How does a small protein hold on to a surface that is greasy in one place, charged in another and lined with prolines in between? That is the problem posed by this site on DprA, the DNA-protecting protein, here from a Chloroflexota bacterium. Oily side chains want oily partners, lone charges want opposite charges, and an exposed strand offers backbone hydrogen bonds to anything that can reach them. Our binder is a helical minibinder of 86 residues. Every structure and every outcome here is computed by a structure prediction model, and none has been tested at the bench.

The target sequence: MRDVRYWVGFNRVYGIGPAKVRALLDHFGDLETAWSAEVPELREAGLDRRAIENLLAARKTLDLDQEIDRVQQTGAQIVIWDDPAYPPLLKNLPDAPSCYTSRAS
The starting binder: PSKAQKEIADLIIELAKEIKKDKNADKKKINELEEKIIKKAKEEGLNEVAELVDAIILRMFLLPNPGMVKSYVKQLKAIKKIVKSQ

Predicted complex (target, then binder):
């Protein structure tokens, strides 16, 4: 699940919600490629200027491995919406997240 | 809706109001409201409501993103409607 890091990364970026994550997946095929893409490609994928600026800043400031470690230290796991474990009721909510955190309890 | 369902819905409204304060939100109050909602929802056999509220709040704390505040409020309002329709 190496792709989980980039799902978490995009979920930390102001201006990139679930619809834009879907657009990035449709355009690039995977979020790792999208995370590293150049500005013209990001614009072609449907991101506006502010979302692109926030993504560029996040590339410089977020440590994605640290983000994953922080979540795991709480005993939670990250579930992306492509995972069969993603709850159907969560998918039916407005603005359903592209990934969520689940606690074992 | 039953008396218990109305009480759960009122707690969800209070939770959404606190989250809407964004940076001014009292995290301790959020946790207290969440705990009350989950406990009461489980007592009423509304385990799905408890699961949804837990997922939203846990994500909010573990994957902080100020741009999601409106989404969390919208999601909580949808859950409130689910509670009242039972």
């Amino acid at each position: 699940m190496r792709d989980v890091r980039y799902w978490v990364g995009f979920n930390r970026v102001y201006g990139i919600g679930p619809a834009k994550v879907r657009a990035l997946l449709d355009h690039f095929g995977d979020l790792e490629t999208a995370w590293s893409a150049e500005v013209p490609e990001l614009r072609e994928a449907g991101l506006d200027r502010r979302a692109i600026e926030n993504l560029l800043a996040a590339r410089k400031t977020l440590d994605l491995d640290q983000e994953i470690d922080r979540v795991q230290q709480t005993g939670a796991q990250i579930v992306i919406w492509d995972d069969p474990a993603y709850p159907p009721l969560l998918k039916n909510l407005p603005d359903a997240p592209s990934c969520y955190t689940s606690r074992a309890s | 809706p039953s008396k218990a369902q109305k009480e759960i819905a009122d707690l969800i409204i209070e939770l959404a109001k606190e989250i809407k304060k964004d940076k001014n939100a009292d995290k301790k109050k959020i946790n207290e409201l969440e705990e009350k909602i989950i406990k009461k929802a489980k007592e009423e056999g509304l385990n799905e409501v408890a699961e949804l509220v837990d997922a939203i709040i846990l994500r909010m704390f573990l994957l902080p993103n100020p741009g999601m505040v409106k989404s969390y409020v919208k999601q909580l309002k949808a859950i409130k409607k689910i509670v009242k329709s039972q």

Look at the target first. L89, L90 and L93 form the greasy patch, with P87, P94 and P97 nearby. D95 carries a negative charge and R103 a positive one. C99, Y100 and T101 lie on a strand, and N11 sits in a helix beside them. The binder meets all this mainly with its third and fourth helices and the loop between them. We change the binder, one candidate at a time, and compare each with the parent sequence, meaning the best design so far.

Is the A55P, A78M variant predicted to be the better binder here?
Prediction: no, it is comparable, so the parent sequence stays as it is. A55, in helix 3, touches the target's Y100, and P55 still does. A78, in helix 4, rests against P94; the longer M78 reaches L93 as well. The extra contact is hydrophobic, yet it brings no predicted gain.

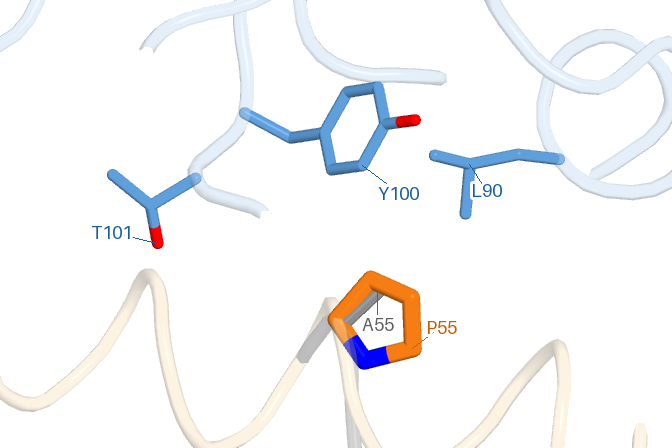
A55P beside the target's L90, Y100 and T101, with the old side chain in gray, the new one in orange and the target in blue. Dashes in these pictures mark polar contacts in a single prediction; the text follows the consensus of the predictions, so the two can differ.

Identify the impact of E51Q together with Y72A on the binding strength of this binder.
Prediction: binding strength increases, by a large margin, and both mutations are carried forward. E51, in helix 3, has no lasting target contact, while Q51 settles against P87. Position 72, in helix 4, touches nothing on the target before or after. The larger change is in the loop, where the binder's L63 now meets C99 and Y100 and its backbone hydrogen-bonds to N11. Perhaps losing a charge beside a proline helps, but the pair is never separated.

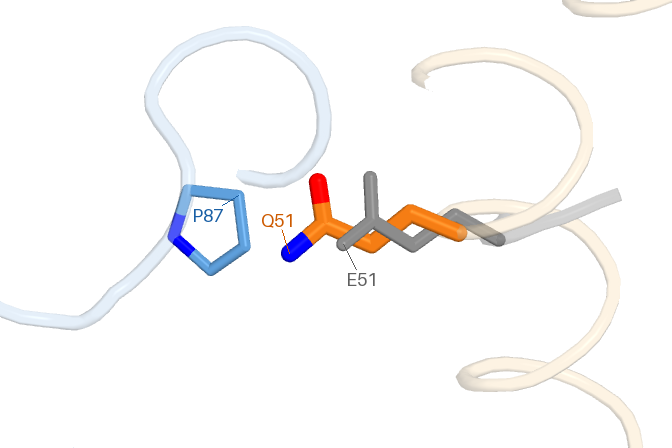
E51Q beside the target's P87.

Would it be possible to say how binding shifts, if at all, with the L52Q, S71Q variant?
Prediction: it shifts downward, and a long way; the parent sequence is kept. L52, in helix 3, lies on L89 and L90. Q52 still touches both, and P87 too, but it puts a polar amide in greasy company. In helix 4, S71 hydrogen-bonds to D95, and Q71 loses that contact altogether. Either change could plausibly hurt, and this candidate cannot tell us which one matters more.

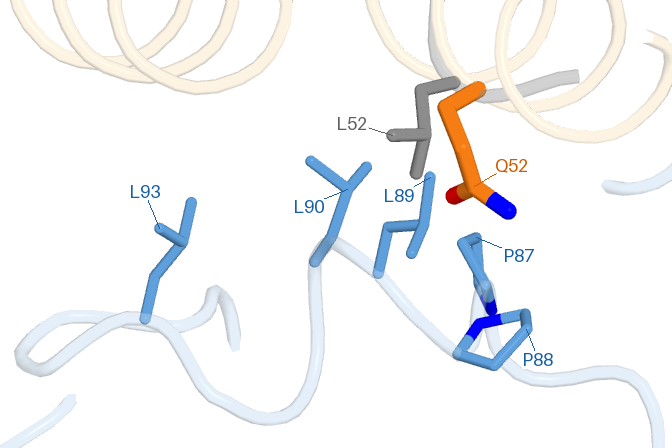
L52Q beside the target's P87, P88, L89, L90 and L93.

Where does the E48Y variant land relative to the parent sequence?
Prediction: on par, so E48 remains. This helix 3 residue lies against the target's L89, and so does Y48. One contact replaces another. An aromatic ring might seem the better match for a leucine, but the model sees no advantage in it here.

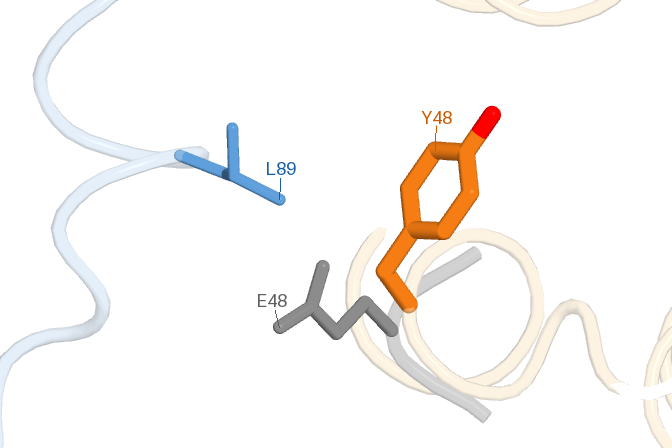
E48Y beside the target's L89.

Is the I79V variant predicted to be the better binder?
Prediction: no, it is comparable, and I79 stays. From helix 4, I79 rests on L93, and V79 does the same with one carbon fewer. Both are branched and oily, which probably explains why the swap matters so little.

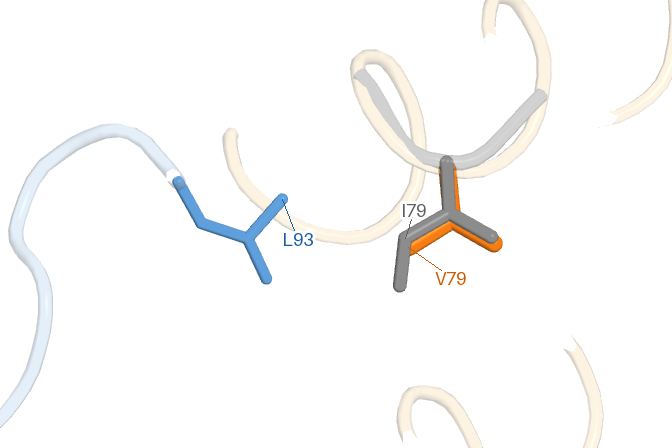
I79V beside the target's L93.

What is the impact on binding strength when A55P returns, this time with S71G?
Prediction: binding strength decreases, and neither mutation is kept. P55 keeps its contact with Y100 and adds one with L90. G71 has no side chain, so the hydrogen bond from S71 to D95 disappears. That lost bond is the likelier cause, since A55P was part of a comparable candidate earlier, but the parent sequence has changed since then and the pair is not separated.

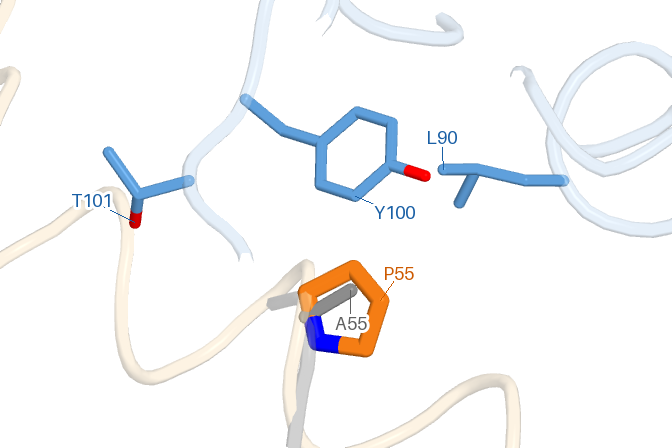
A55P beside the target's L90, Y100 and T101.

How does binding shift, if at all, with the L52F, L63Q variant?
Prediction: it shifts downward, far below the parent sequence, which stands. L52 covers L89 and L90, while L63, in the loop, nestles among V8, C99, Y100 and T101. The model cannot place either replacement with confidence, so there are no new contacts to read. A polar amide at 63 would suit those mostly oily neighbors poorly, though F52 may share the blame.

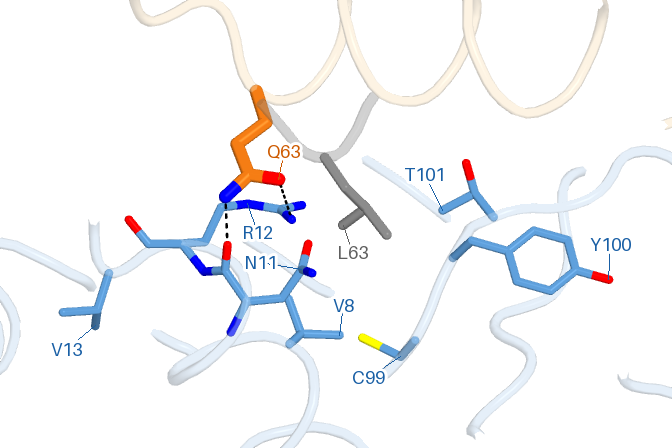
L63Q beside the target's V8, N11, R12, V13, C99, Y100 and T101.

Now take P1M with R59K. Where does this candidate land?
Prediction: above the parent sequence, and both mutations are carried forward. Position 1 touches nothing on the target in either version. At 59, in helix 3, lysine keeps the hydrogen bond to N11, the contacts with P97 and Y100, and the backbone bond to T101. It gives up arginine's bond to the backbone of C99. Elsewhere, L63 now also reaches V71. The contacts don't clearly explain the gain, but they do show that a shorter positive side chain can do most of the same work.

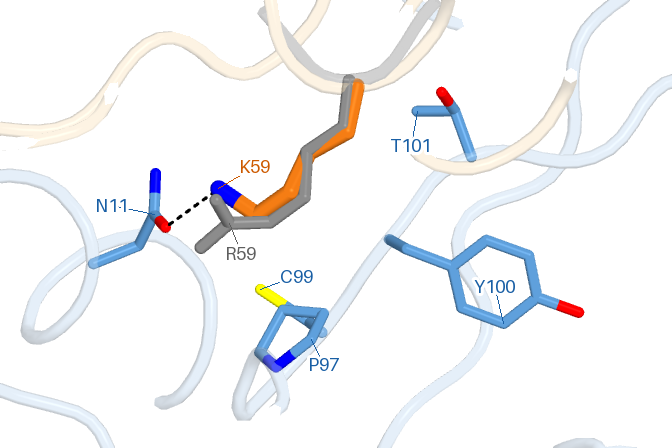
R59K beside the target's N11, P97, C99, Y100 and T101.

Is the L63K, P66W variant predicted to be the better binder?
Prediction: no, it is far worse, and the parent sequence remains. L63 sits among V8, V71, I78, C99, Y100 and T101, and its loop neighbor P66 touches R12 and Y14. Neither new side chain is placed with confidence. A charged lysine is a poor match for so oily a pocket, while bulky W66 may add trouble of its own.

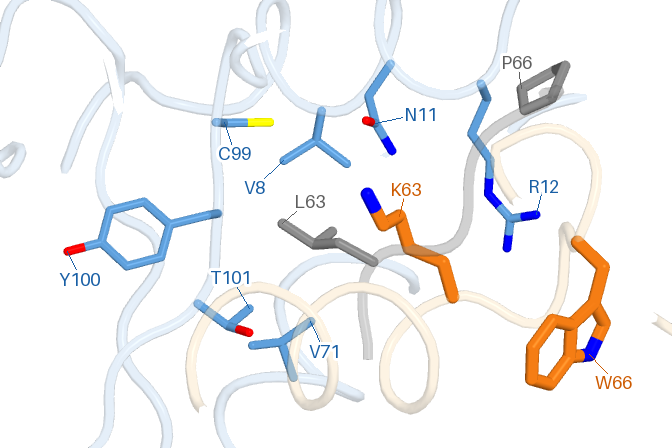
L63K and P66W, laid onto the earlier design's pose, beside the target's V8, N11, R12, V71, C99, Y100 and T101.

What does K59Y, on its own, do to binding strength?
Prediction: binding strength decreases sharply, so K59 stays. Y59 still touches P97 and Y100, and its backbone still bonds to T101. What goes missing is the side chain's hydrogen bond to N11. The binder's D54 even gains a salt bridge with R103, yet the prediction falls. Tyrosine keeps the greasy contacts but not the positive charge, and that is a reasonable suspect.

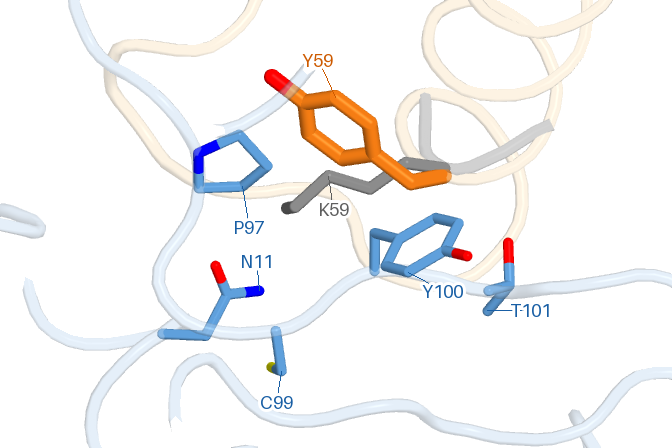
K59Y beside the target's N11, P97, C99, Y100 and T101.

Could a smaller oily residue serve at 52? How does binding shift with L52V?
Prediction: it shifts upward, and V52 joins the parent sequence. The valine still covers L89 and L90 and now meets P87 too. Around it, the E48 side chain hydrogen-bonds to the backbone of L89, and D54 forms a salt bridge with R103, while Q75 loses its contact with P94. Perhaps the smaller side chain lets the helix settle closer.

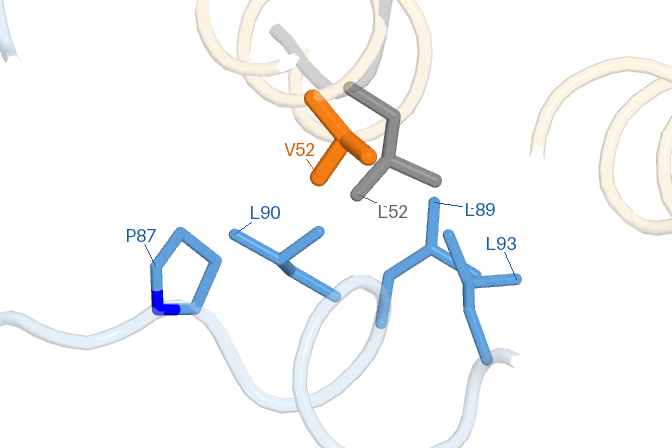
L52V beside the target's P87, L89, L90 and L93.

Where does the E34W, L62F variant land?
Prediction: below the parent sequence, which is kept. E34, in helix 2, forms a salt bridge with R103, and uncharged W34 only grazes that arginine. In helix 3, L62 touches T74 and T101, but F62 keeps only T74. Losing a charge pair is an easy reason to propose, though the phenylalanine could contribute as well.

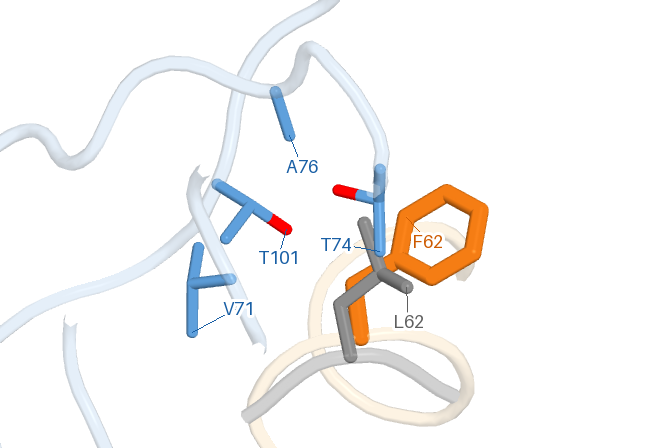
L62F beside the target's V71, T74, A76 and T101.

Is the L58A, L62M variant predicted to be the better binder?
Prediction: no, it is worse, and both leucines stay. L58, in helix 3, covers T101, S102 and R103, whereas little A58 hardly reaches the strand. M62 keeps T74 and T101, and its backbone bonds to R70. The contacts point toward the shrinkage at 58, without proving it.

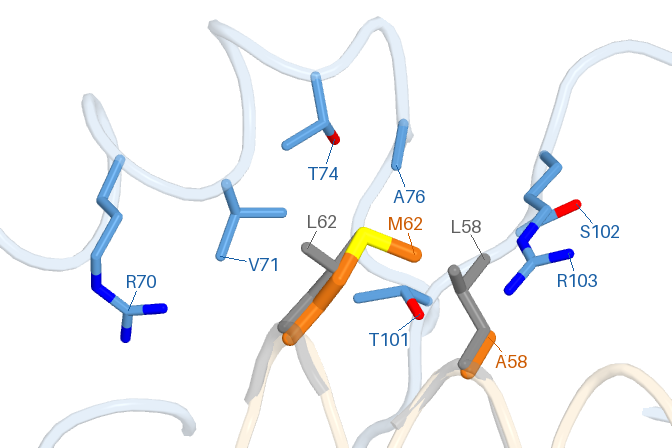
L62M and L58A beside the target's R70, V71, T74, A76, T101, S102 and R103.

Identify the impact of V49K with P64S on binding strength.
Prediction: binding strength decreases greatly, and the parent sequence is unchanged. V49, in helix 3, only brushes L89, and P64, in the loop, offers a backbone hydrogen bond to N11. Neither replacement is placed with confidence, so the contacts leave the cause open.

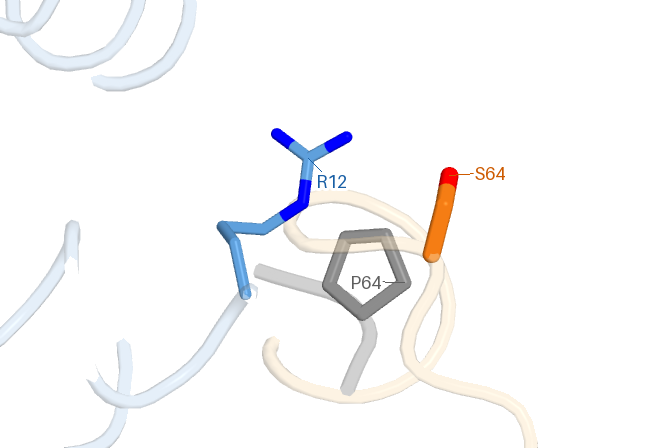
P64S beside the target's R12.

How does binding shift when L62F comes back, now with D54Y?
Prediction: it shifts downward, and neither mutation is kept. Y54 still touches R103 but cannot form the salt bridge that D54 made. F62 again keeps T74 and loses T101. The missing negative charge is a plausible reason, but once more two changes arrive together.

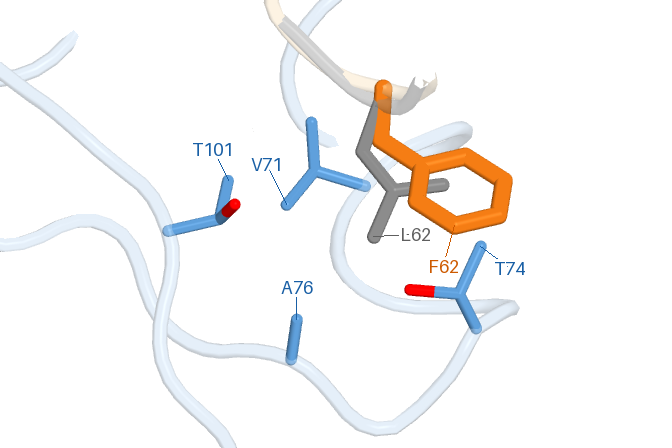
L62F beside the target's V71, T74, A76 and T101.

Where does I56F, a single mutation, land?
Prediction: far below the parent sequence, so I56 stays. This helix 3 isoleucine only skims L90 and L93, and F56 finds no lasting contact at all. Its neighbors suffer too: E48 loses its bond to L89, K59 its bond to N11, and L63 its contact with C99. The larger ring probably crowds the interface.

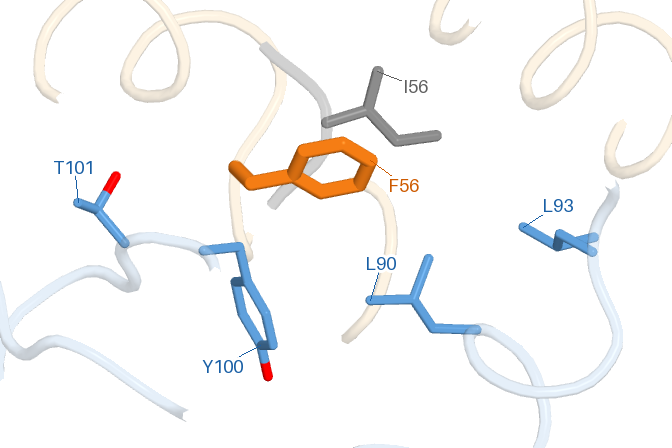
I56F beside the target's L90, L93, Y100 and T101.

The parent sequence has changed since we tried K59Y. Is that variant predicted to be the better binder now?
Prediction: no, it is again far worse, and K59 is kept. Y59 holds P97, Y100 and the backbone bond to T101, but the side chain's bond to N11 is lost once more. N65 picks up a hydrogen bond to N11, without rescuing the prediction. The same reading fits both backgrounds: an aromatic ring does not replace the lysine's charge.

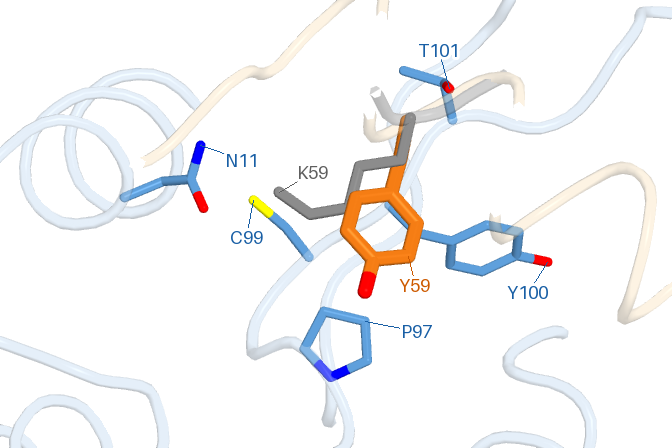
K59Y, in the newer parent sequence, beside the target's N11, P97, C99, Y100 and T101.

Finally, what is the impact of E34D with L63Y on binding strength?
Prediction: binding strength decreases greatly, and the parent sequence stands. D34 keeps the salt bridge with R103, so the charge survives. Y63, however, leaves V8, C99, Y100 and T101 and touches only R12, while K59 loses N11, P97 and Y100. The bulkier, more polar tyrosine seems the likelier culprit, though the pair is not split.

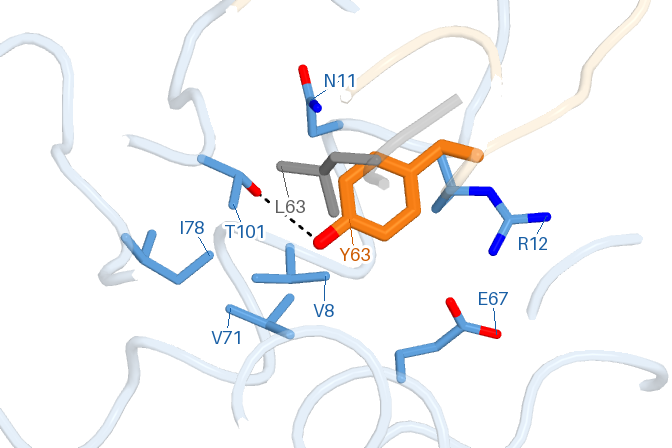
L63Y beside the target's V8, N11, R12, E67, V71, I78 and T101.

So the overall best is the candidate that brought in L52V. It carries P1M, E51Q, L52V, R59K and Y72A, and it is predicted to be far better than the starting design.

The final binder: MSKAQKEIADLIIELAKEIKKDKNADKKKINELEEKIIKKAKEEGLNEVAQVVDAIILKMFLLPNPGMVKSAVKQLKAIKKIVKSQ

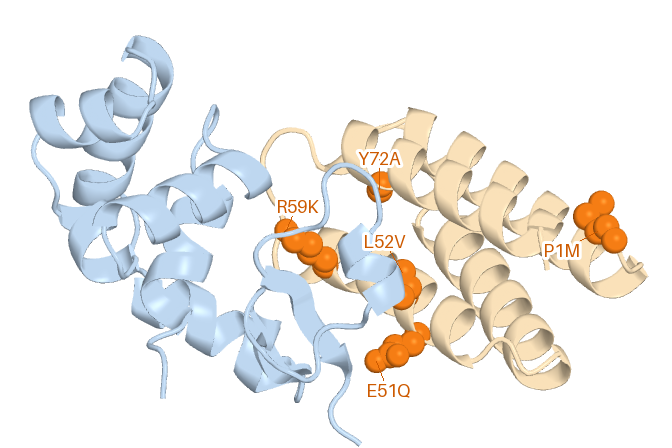
The whole final complex, with the target in pale blue, the binder in pale orange and the side chains that differ from the start as orange spheres.

What, then, does this target want from a binder? The predictions favor a compact oily residue at 52, facing L89 and L90: valine beats leucine on its own, while glutamine and phenylalanine appear only in losing pairs. They favor leucine at 63, among V8, C99, Y100 and T101, since glutamine, lysine and tyrosine there all belong to candidates that fall far, each with a partner mutation. At 59 they favor a positive side chain that can reach N11, and tyrosine fails there twice by itself. At 56 they favor isoleucine over the larger phenylalanine.

Other lessons are softer. Keep acids at 34 and 54 for R103, and a small hydroxyl at 71 for D95; keep leucine at 58 and 62 along the strand. Replacements that lose those contacts sit in weaker candidates, but always in company. Positions 48 and 79 look forgiving, at least to the single swaps tried. The largest gain came with E51Q and Y72A together, and how they share the credit remains unknown. What to avoid, on these predictions, is polarity or charge in the oily pocket, extra bulk where the helix lies close, and the loss of a charge that already has its partner.